# Mutations in an antibody Fv against a HicA toxin

The target is a bacterial addiction module toxin of the HicA family.

Target sequence: MTRLRLVTYRELRKVAESCGFEWKRRQGSHNSFKNPEGRIIVIPDHGAQVIVRPLLRKILRDMGISVDEYHKILEKL

Starting Fv, numbered sequentially along each chain: VH: EVQLVQSGAEVKKPGESLKISCKGSGYNIDEGRMGWVRQMPGKGLEWMGDIYPADSFITYSEKFKVQVTISADKSISTAYLQWSSLKASDTAMYYCARFPRFYFSDDDYDREYWGQGTLVTVSS VL: DIVMTQTPLSLSVTPGQPASISCRSSQSVDKYILFNGLHWYLQKPGQSPQLLIYKISNRASGVPDRFSGSGSGTDFTLKISRVEAEDVGVYYCSQALPGSRTFGQGTKVEIK

Predicted complex (target, then binder):
Amino acid sequence: MTRLRLVTYRELRKVAESCGFEWKRRQGSHNSFKNPEGRIIVIPDHGAQVIVRPLLRKILRDMGISVDEYHKILEKL
Amino acid sequence: EVQLVQSGAEVKKPGESLKISCKGSGYNIDEGRMGWVRQMPGKGLEWMGDIYPADSFITYSEKFKVQVTISADKSISTAYLQWSSLKASDTAMYYCARFPRFYFSDDDYDREYWGQGTLVTVSS
Amino acid sequence: DIVMTQTPLSLSVTPGQPASISCRSSQSVDKYILFNGLHWYLQKPGQSPQLLIYKISNRASGVPDRFSGSGSGTDFTLKISRVEAEDVGVYYCSQALPGSRTFGQGTKVEIK
Repeated sequence: MTRLRLVTYRELRKVAESCGFEWKRRQGSHNSFKNPEGRIIVIPDHGAQVIVRPLLRKILRDMGISVDEYHKILEKL
Repeated sequence: EVQLVQSGAEVKKPGESLKISCKGSGYNIDEGRMGWVRQMPGKGLEWMGDIYPADSFITYSEKFKVQVTISADKSISTAYLQWSSLKASDTAMYYCARFPRFYFSDDDYDREYWGQGTLVTVSS
Repeated sequence: DIVMTQTPLSLSVTPGQPASISCRSSQSVDKYILFNGLHWYLQKPGQSPQLLIYKISNRASGVPDRFSGSGSGTDFTLKISRVEAEDVGVYYCSQALPGSRTFGQGTKVEIK
């Protein structure tokens, strides 16, 4: 709850895929995903750089998951 | 005590509009999904769609996507199901249900509740 | 759409005897960590549906231990070890994945 674990593109993509998100397209570093609910997220791929905290929070909100749920997914990956 | 209380039975004619409601109490409406389920006379259950009131994200069954509108007013903990033009084939019992968003927590799971149903009869 | 197929559609059971209801999904329904998997409901005559089993095998609050659920992938089973008169009604399996929730056709359970 108190500490949002920061991750790279590869890690967040795995989280998104476990929530049903499928990759749709890339433009530049931006990768678009869509899930069966119709939610859309965009995750930048900057290799080994972690996704900065404000952007990570936005992406999790767009995925429809809480920080606690995100951490539970990470523990199972 | 958690309750979902639906608006009363309706008798309507084809072509009329209708908006039925489902008011929740005793829980945080932001933490679940409010869904609508149709049961035609003598038939099984059909999920129509749900709304996540925290961000107003609506998901519809493909079958019902163009037939109904789902909405919510979280200030009064109420979800709505709405037709712009009823058909005789809309005659059914309509249930609202509060579904957990996710099943990680037993507390959230204990929060699945169903309304008493709203009978809608559409006849000429 | 994920189709949920129940068998049998009707059961007539002698009191005290076991009952078993099968549910088959057209796609796997237990693949996502956060989203609903396979659930079982009972609708008693004249009542709203009530949750019996969630996430394949977990009993909802207040559900007697004579009810159990099992299965994985696309094949799931609800068992009632000893059917009682209060168990009559229509049983539904249900899947709930992102963007989708569907019910089986229902299995009517009666006491003979």

All structures, and all judgments of whether a mutation strengthens, weakens or maintains binding, are computed rather than measured.

Candidate 1. The heavy-chain mutations are E to N at position 31 and R to E at position 101. E31 has no stable contact, while R101 forms a salt bridge with target E69. The pair is predicted to be harmless but no better, so the starting design remains the parent. The pose shifts, with N31 grazing target S66 and E101 near the like-charged target E37. New contacts elsewhere may offset that repulsion.

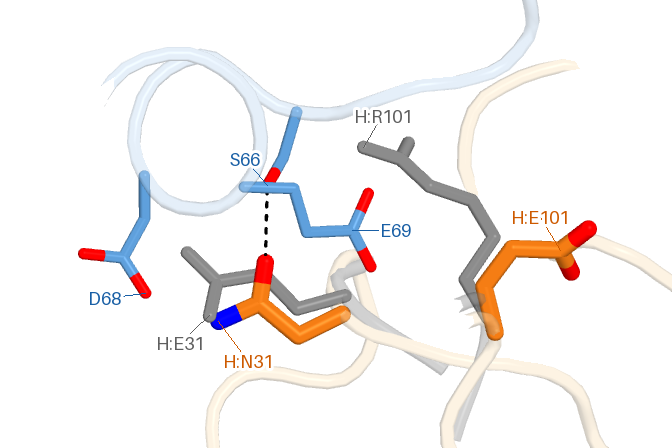
Heavy-chain R to E at position 101 and E to N at position 31 near target S66, D68 and E69, with the old binder laid onto the new pose (old side chains gray, new orange, target blue). In every panel, a dashed line is a polar contact in that particular model; the text counts only contacts that most of the models share.

Candidate 2. Heavy-chain F to G at position 57 accompanies light-chain G to A at position 99. F57 lies against target E37, G38 and R39, and G99 grazes target P36 and E37. Predicted affinity hardly changes, and the parent stays. G57 loses contact, but A99 packs against target P36, possibly compensating for the missing ring.

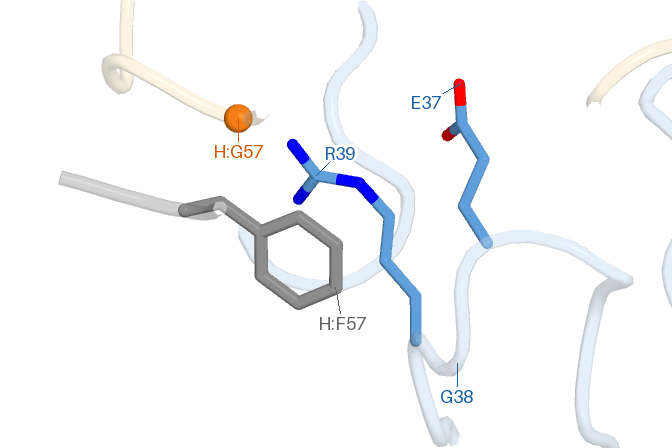
Heavy-chain F to G at position 57, with target E37, G38 and R39.

Candidate 3. The heavy chain takes D to E at position 55 and F to E at position 57. D55 pairs with target R39, and F57 covers target E37 through R39. This is expected to reduce affinity. No reliable pose emerges, so repulsion from target E37 is only a possible cause.

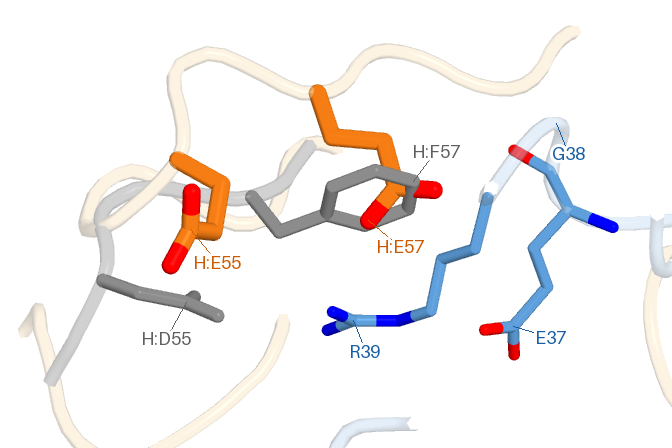
Heavy-chain D to E at position 55 and F to E at position 57, with target E37, G38 and R39.

Candidate 4. Heavy-chain E to N at position 31 returns, now with heavy-chain F to L at position 104. E31 lacks a steady partner, and F104 rests on target E69 and K72. The combination is predicted to be helpful and becomes the parent. N31 hydrogen-bonds to target S66, L104 meets target K72 and K76, and heavy-chain R101 moves its salt bridge from target E69 to E37. Either mutation could be responsible.

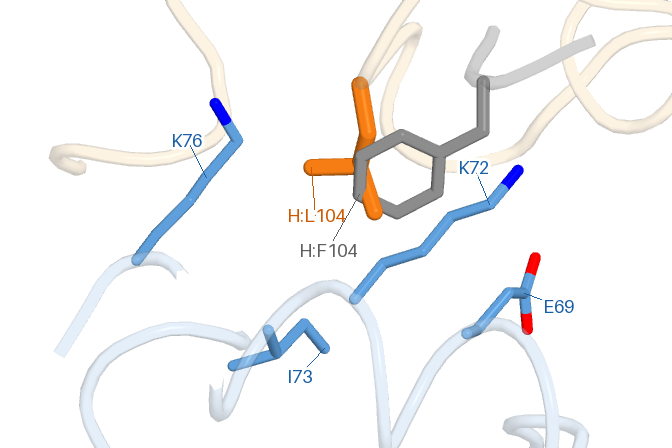
Heavy-chain F to L at position 104, with target E69, K72, I73 and K76.

Candidate 5. The heavy-chain mutations are F to N at position 57 and L to V at position 104. F57 contacts target E37 and R39, and L104 contacts target K72 and K76. Together they are predicted to be harmful. The pose is uncertain, though the shorter valine might reach the target helix less well.

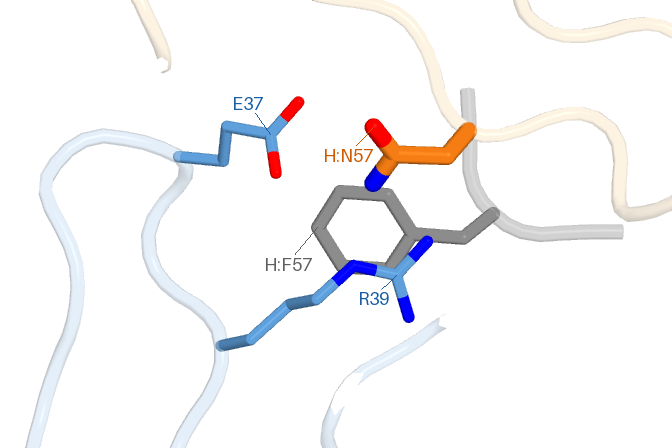
Heavy-chain F to N at position 57, with target E37 and R39.

Candidate 6. Heavy-chain Y to N at position 109 joins light-chain I to F at position 33. Y109 only brushes target D68 and K72, as I33 does target S18. The pair is expected to enhance affinity greatly and is carried forward. N109 remains marginal, F33 packs against target K76, and heavy-chain L104 adds target E69 and I73. Fuller coverage of this helix probably helps, although neither mutation is isolated.

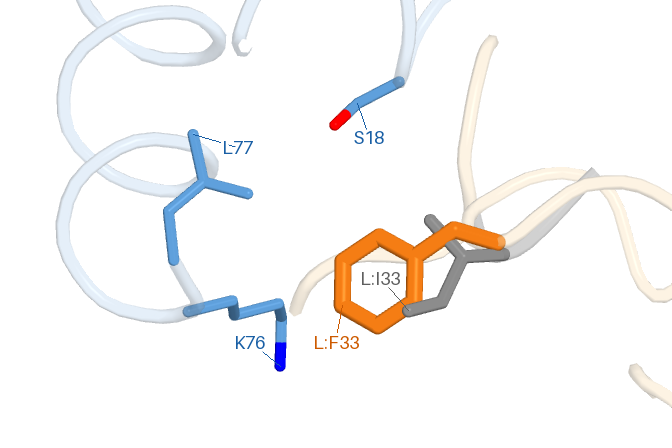
Light-chain I to F at position 33, with target S18, K76 and L77.

Candidate 7. Heavy-chain A to R at position 54 comes with light-chain L to D at position 34. A54 has no lasting contact, while L34 sits against target S18 and I73. A large drop in affinity is predicted. R54 hydrogen-bonds to the backbone of target I65, D34 merely skims target K76, and heavy-chain N31 loses its hydrogen bonds. Replacing hydrophobic packing with a charge is a plausible cost.

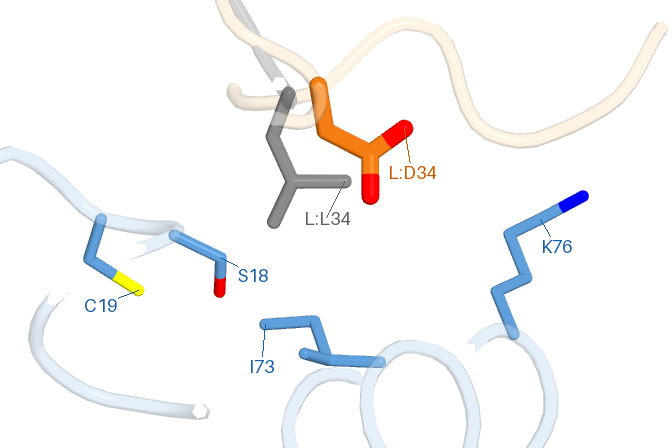
Light-chain L to D at position 34, with target S18, C19, I73 and K76.

Candidate 8. The heavy chain takes N to Y at position 31 and Y to K at position 52. N31 hydrogen-bonds to target S66 and D68 and touches E69, while Y52 lies on target G64. This is predicted to be very harmful. With no dependable pose, one can only suspect that tyrosine fits the small polar site at position 31 poorly.

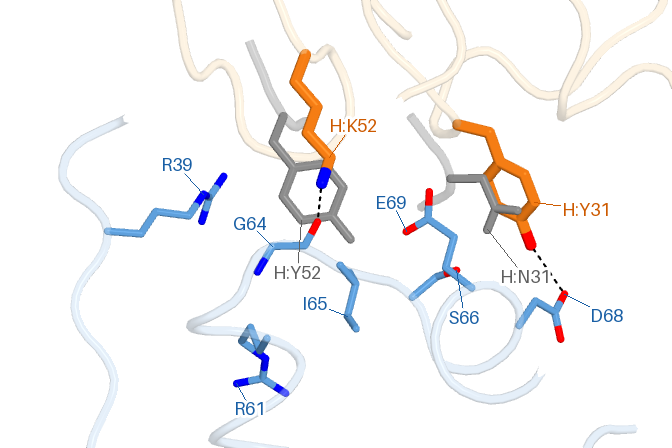
Heavy-chain N to Y at position 31 and Y to K at position 52, with target G64, S66, D68 and E69.

Candidate 9. Heavy-chain N to D at position 31 is paired with light-chain F to I at position 33. N31 engages target S66, D68 and E69, and F33 engages target K76. The mutations are expected to reduce affinity sharply. D31 only grazes target S66, and I33 makes no stable contact. Repulsion from the target's acidic D68 and E69 may compound the lost packing.

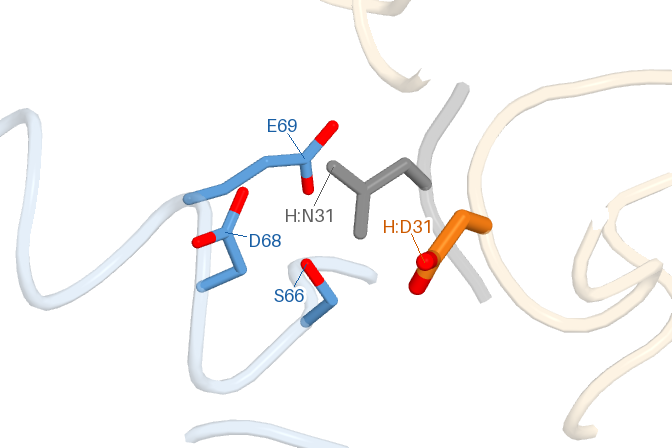
Heavy-chain N to D at position 31, with target S66, D68 and E69.

Candidate 10. The heavy-chain mutations are F to Y at position 57 and R to K at position 101. F57 rests on target E37 and R39, and R101 forms a salt bridge with that same E37. Lower affinity is expected. Both new residues keep those interactions and make hydrogen bonds to the target backbone, so the contacts do not explain the decline.

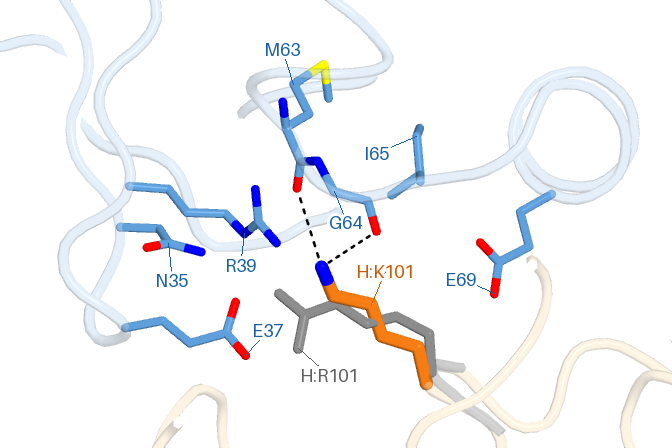
Heavy-chain R to K at position 101, with target E37, R39, M63 and G64.

Candidate 11. The heavy chain takes N to Y at position 31 and R to N at position 101. N31 bonds to target S66 and D68, and R101 pairs with target E37. The change is predicted to be strongly harmful, and no trustworthy pose results. Since candidate 1 tolerates losing R101, suspicion leans toward Y31, which candidate 8 shares.

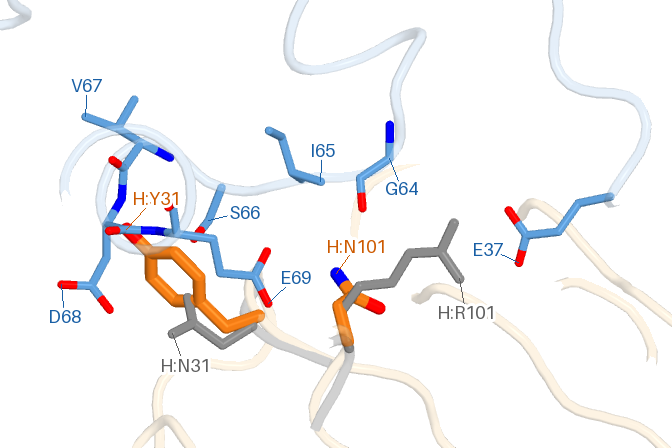
Heavy-chain N to Y at position 31 and R to N at position 101, laid onto the parent's pose, with target E37, S66, D68 and E69.

Candidate 12. The heavy-chain mutations are N to K at position 31 and R to W at position 33. N31 bonds to target S66 and D68, and R33 to the backbone of target G64, near the like-charged target R39. Predicted affinity falls steeply. K31 just brushes target D68 and E69, while W33 packs against target E37. Apparently neither complementary charge nor added bulk replaces the hydrogen bonds.

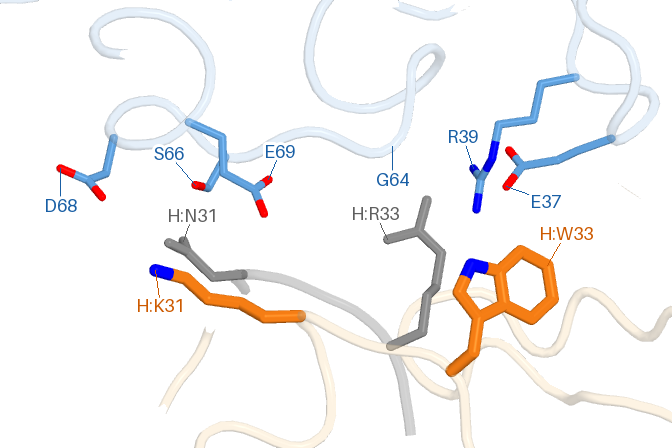
Heavy-chain N to K at position 31 and R to W at position 33, with target E37, G64, S66 and D68.

Candidate 13. The heavy chain takes A to W at position 54 and F to R at position 57. A54 has no steady partner, and F57 covers target E37 and R39. This is expected to reduce affinity greatly. W54 reaches target R61, but R57 lies against target R39. Charge repulsion may contribute, as may the contacts lost at target E69.

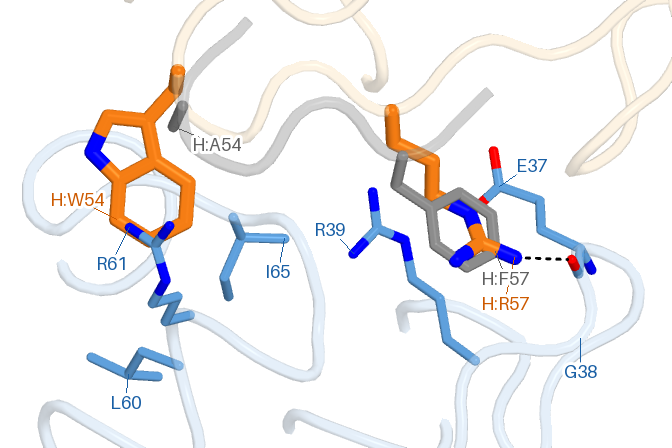
Heavy-chain A to W at position 54 and F to R at position 57, with target E37, R39 and R61.

Candidate 14. The heavy-chain mutations are T to Y at position 59 and D to Q at position 107. T59 skims target E37, and D107 forms a salt bridge with target K72. They are predicted to be very harmful. Y59 packs against target E37, Q107 loses contact, and heavy-chain N31 releases target D68 and E69. The lost polar interactions probably outweigh the new packing.

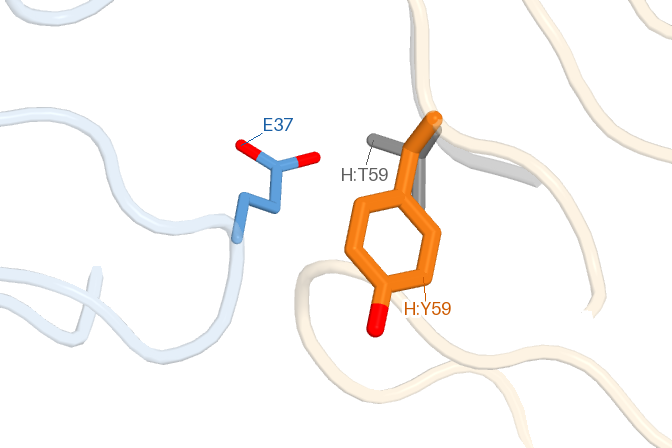
Heavy-chain T to Y at position 59, with target E37.

Candidate 15. Heavy-chain T to N at position 59 accompanies light-chain F to Y at position 35. T59 grazes target E37, and F35 rests on target C19. Expected to enhance affinity, this candidate becomes the parent. N59 hydrogen-bonds to and packs against target E37, while Y35 keeps the contact with target C19. The new bond is a plausible reason, but the mutations are not tested separately.

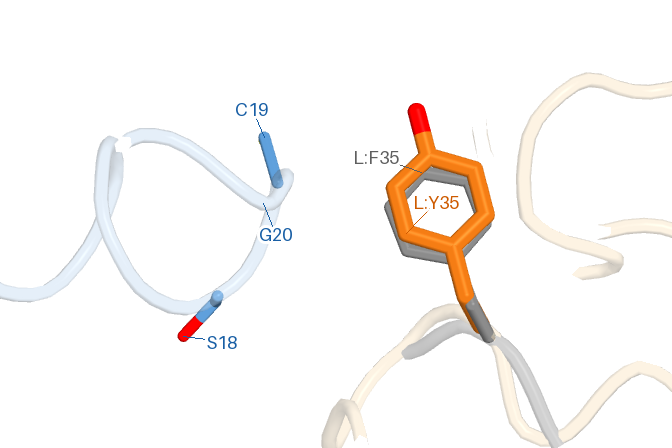
Light-chain F to Y at position 35, with target S18, C19 and G20.

Candidate 16. The heavy chain takes Y to M at position 52 and A to I at position 54. Y52 lies on target G64, and A54 has no stable contact. A large loss of affinity is predicted. M52 still meets target G64, and I54 adds target R61 and S66, while heavy-chain N59 loses its packing against target E37. These contacts do not readily explain so large an effect.

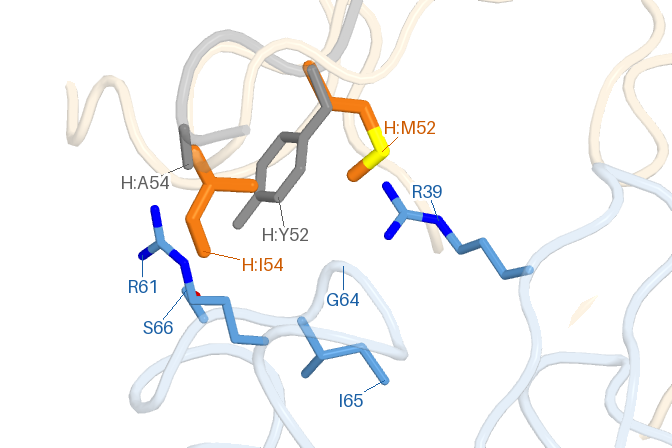
Heavy-chain Y to M at position 52 and A to I at position 54, with target R61, G64 and S66.

The best design is candidate 15, which also carries the mutations of candidates 4 and 6. It is predicted to bind far better than the start, with moderate confidence in the modelled interface.

Final sequence: VH: EVQLVQSGAEVKKPGESLKISCKGSGYNIDNGRMGWVRQMPGKGLEWMGDIYPADSFINYSEKFKVQVTISADKSISTAYLQWSSLKASDTAMYYCARFPRFYLSDDDNDREYWGQGTLVTVSS VL: DIVMTQTPLSLSVTPGQPASISCRSSQSVDKYFLYNGLHWYLQKPGQSPQLLIYKISNRASGVPDRFSGSGSGTDFTLKISRVEAEDVGVYYCSQALPGSRTFGQGTKVEIK

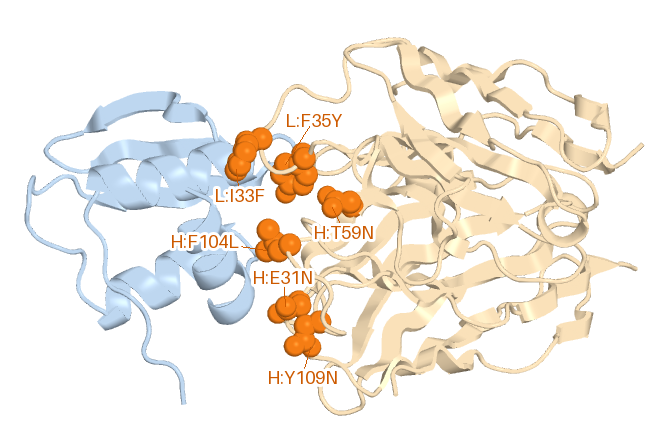
The final complex, with the target pale blue, the binder pale orange and side chains that differ from the start as orange spheres.

Along the target's last helix, the predictions favor a small neutral amide at heavy-chain position 31 for target S66 and D68, and an acid at heavy-chain position 107 for target K72. They also favor hydrophobic cover from heavy-chain F102 and L104 and light-chain F33, L34 and Y35, spread over target C19, I65, I73, K76 and L77. Around target E37 and R39, the preferred design uses salt bridges from heavy-chain R101 and D55 and a hydrogen bond from heavy-chain N59, with the ring of heavy-chain Y52 on target G64. Heavy-chain F57 and R101 are each dispensable in one combination.

The predictions disfavor charged or bulky residues in place of heavy-chain N31, large side chains at heavy-chain position 54, charges at heavy-chain position 57, an acid at light-chain position 34, and the replacement of heavy-chain Y52 or D107. Because every candidate changes two residues, each single-position preference remains an inference.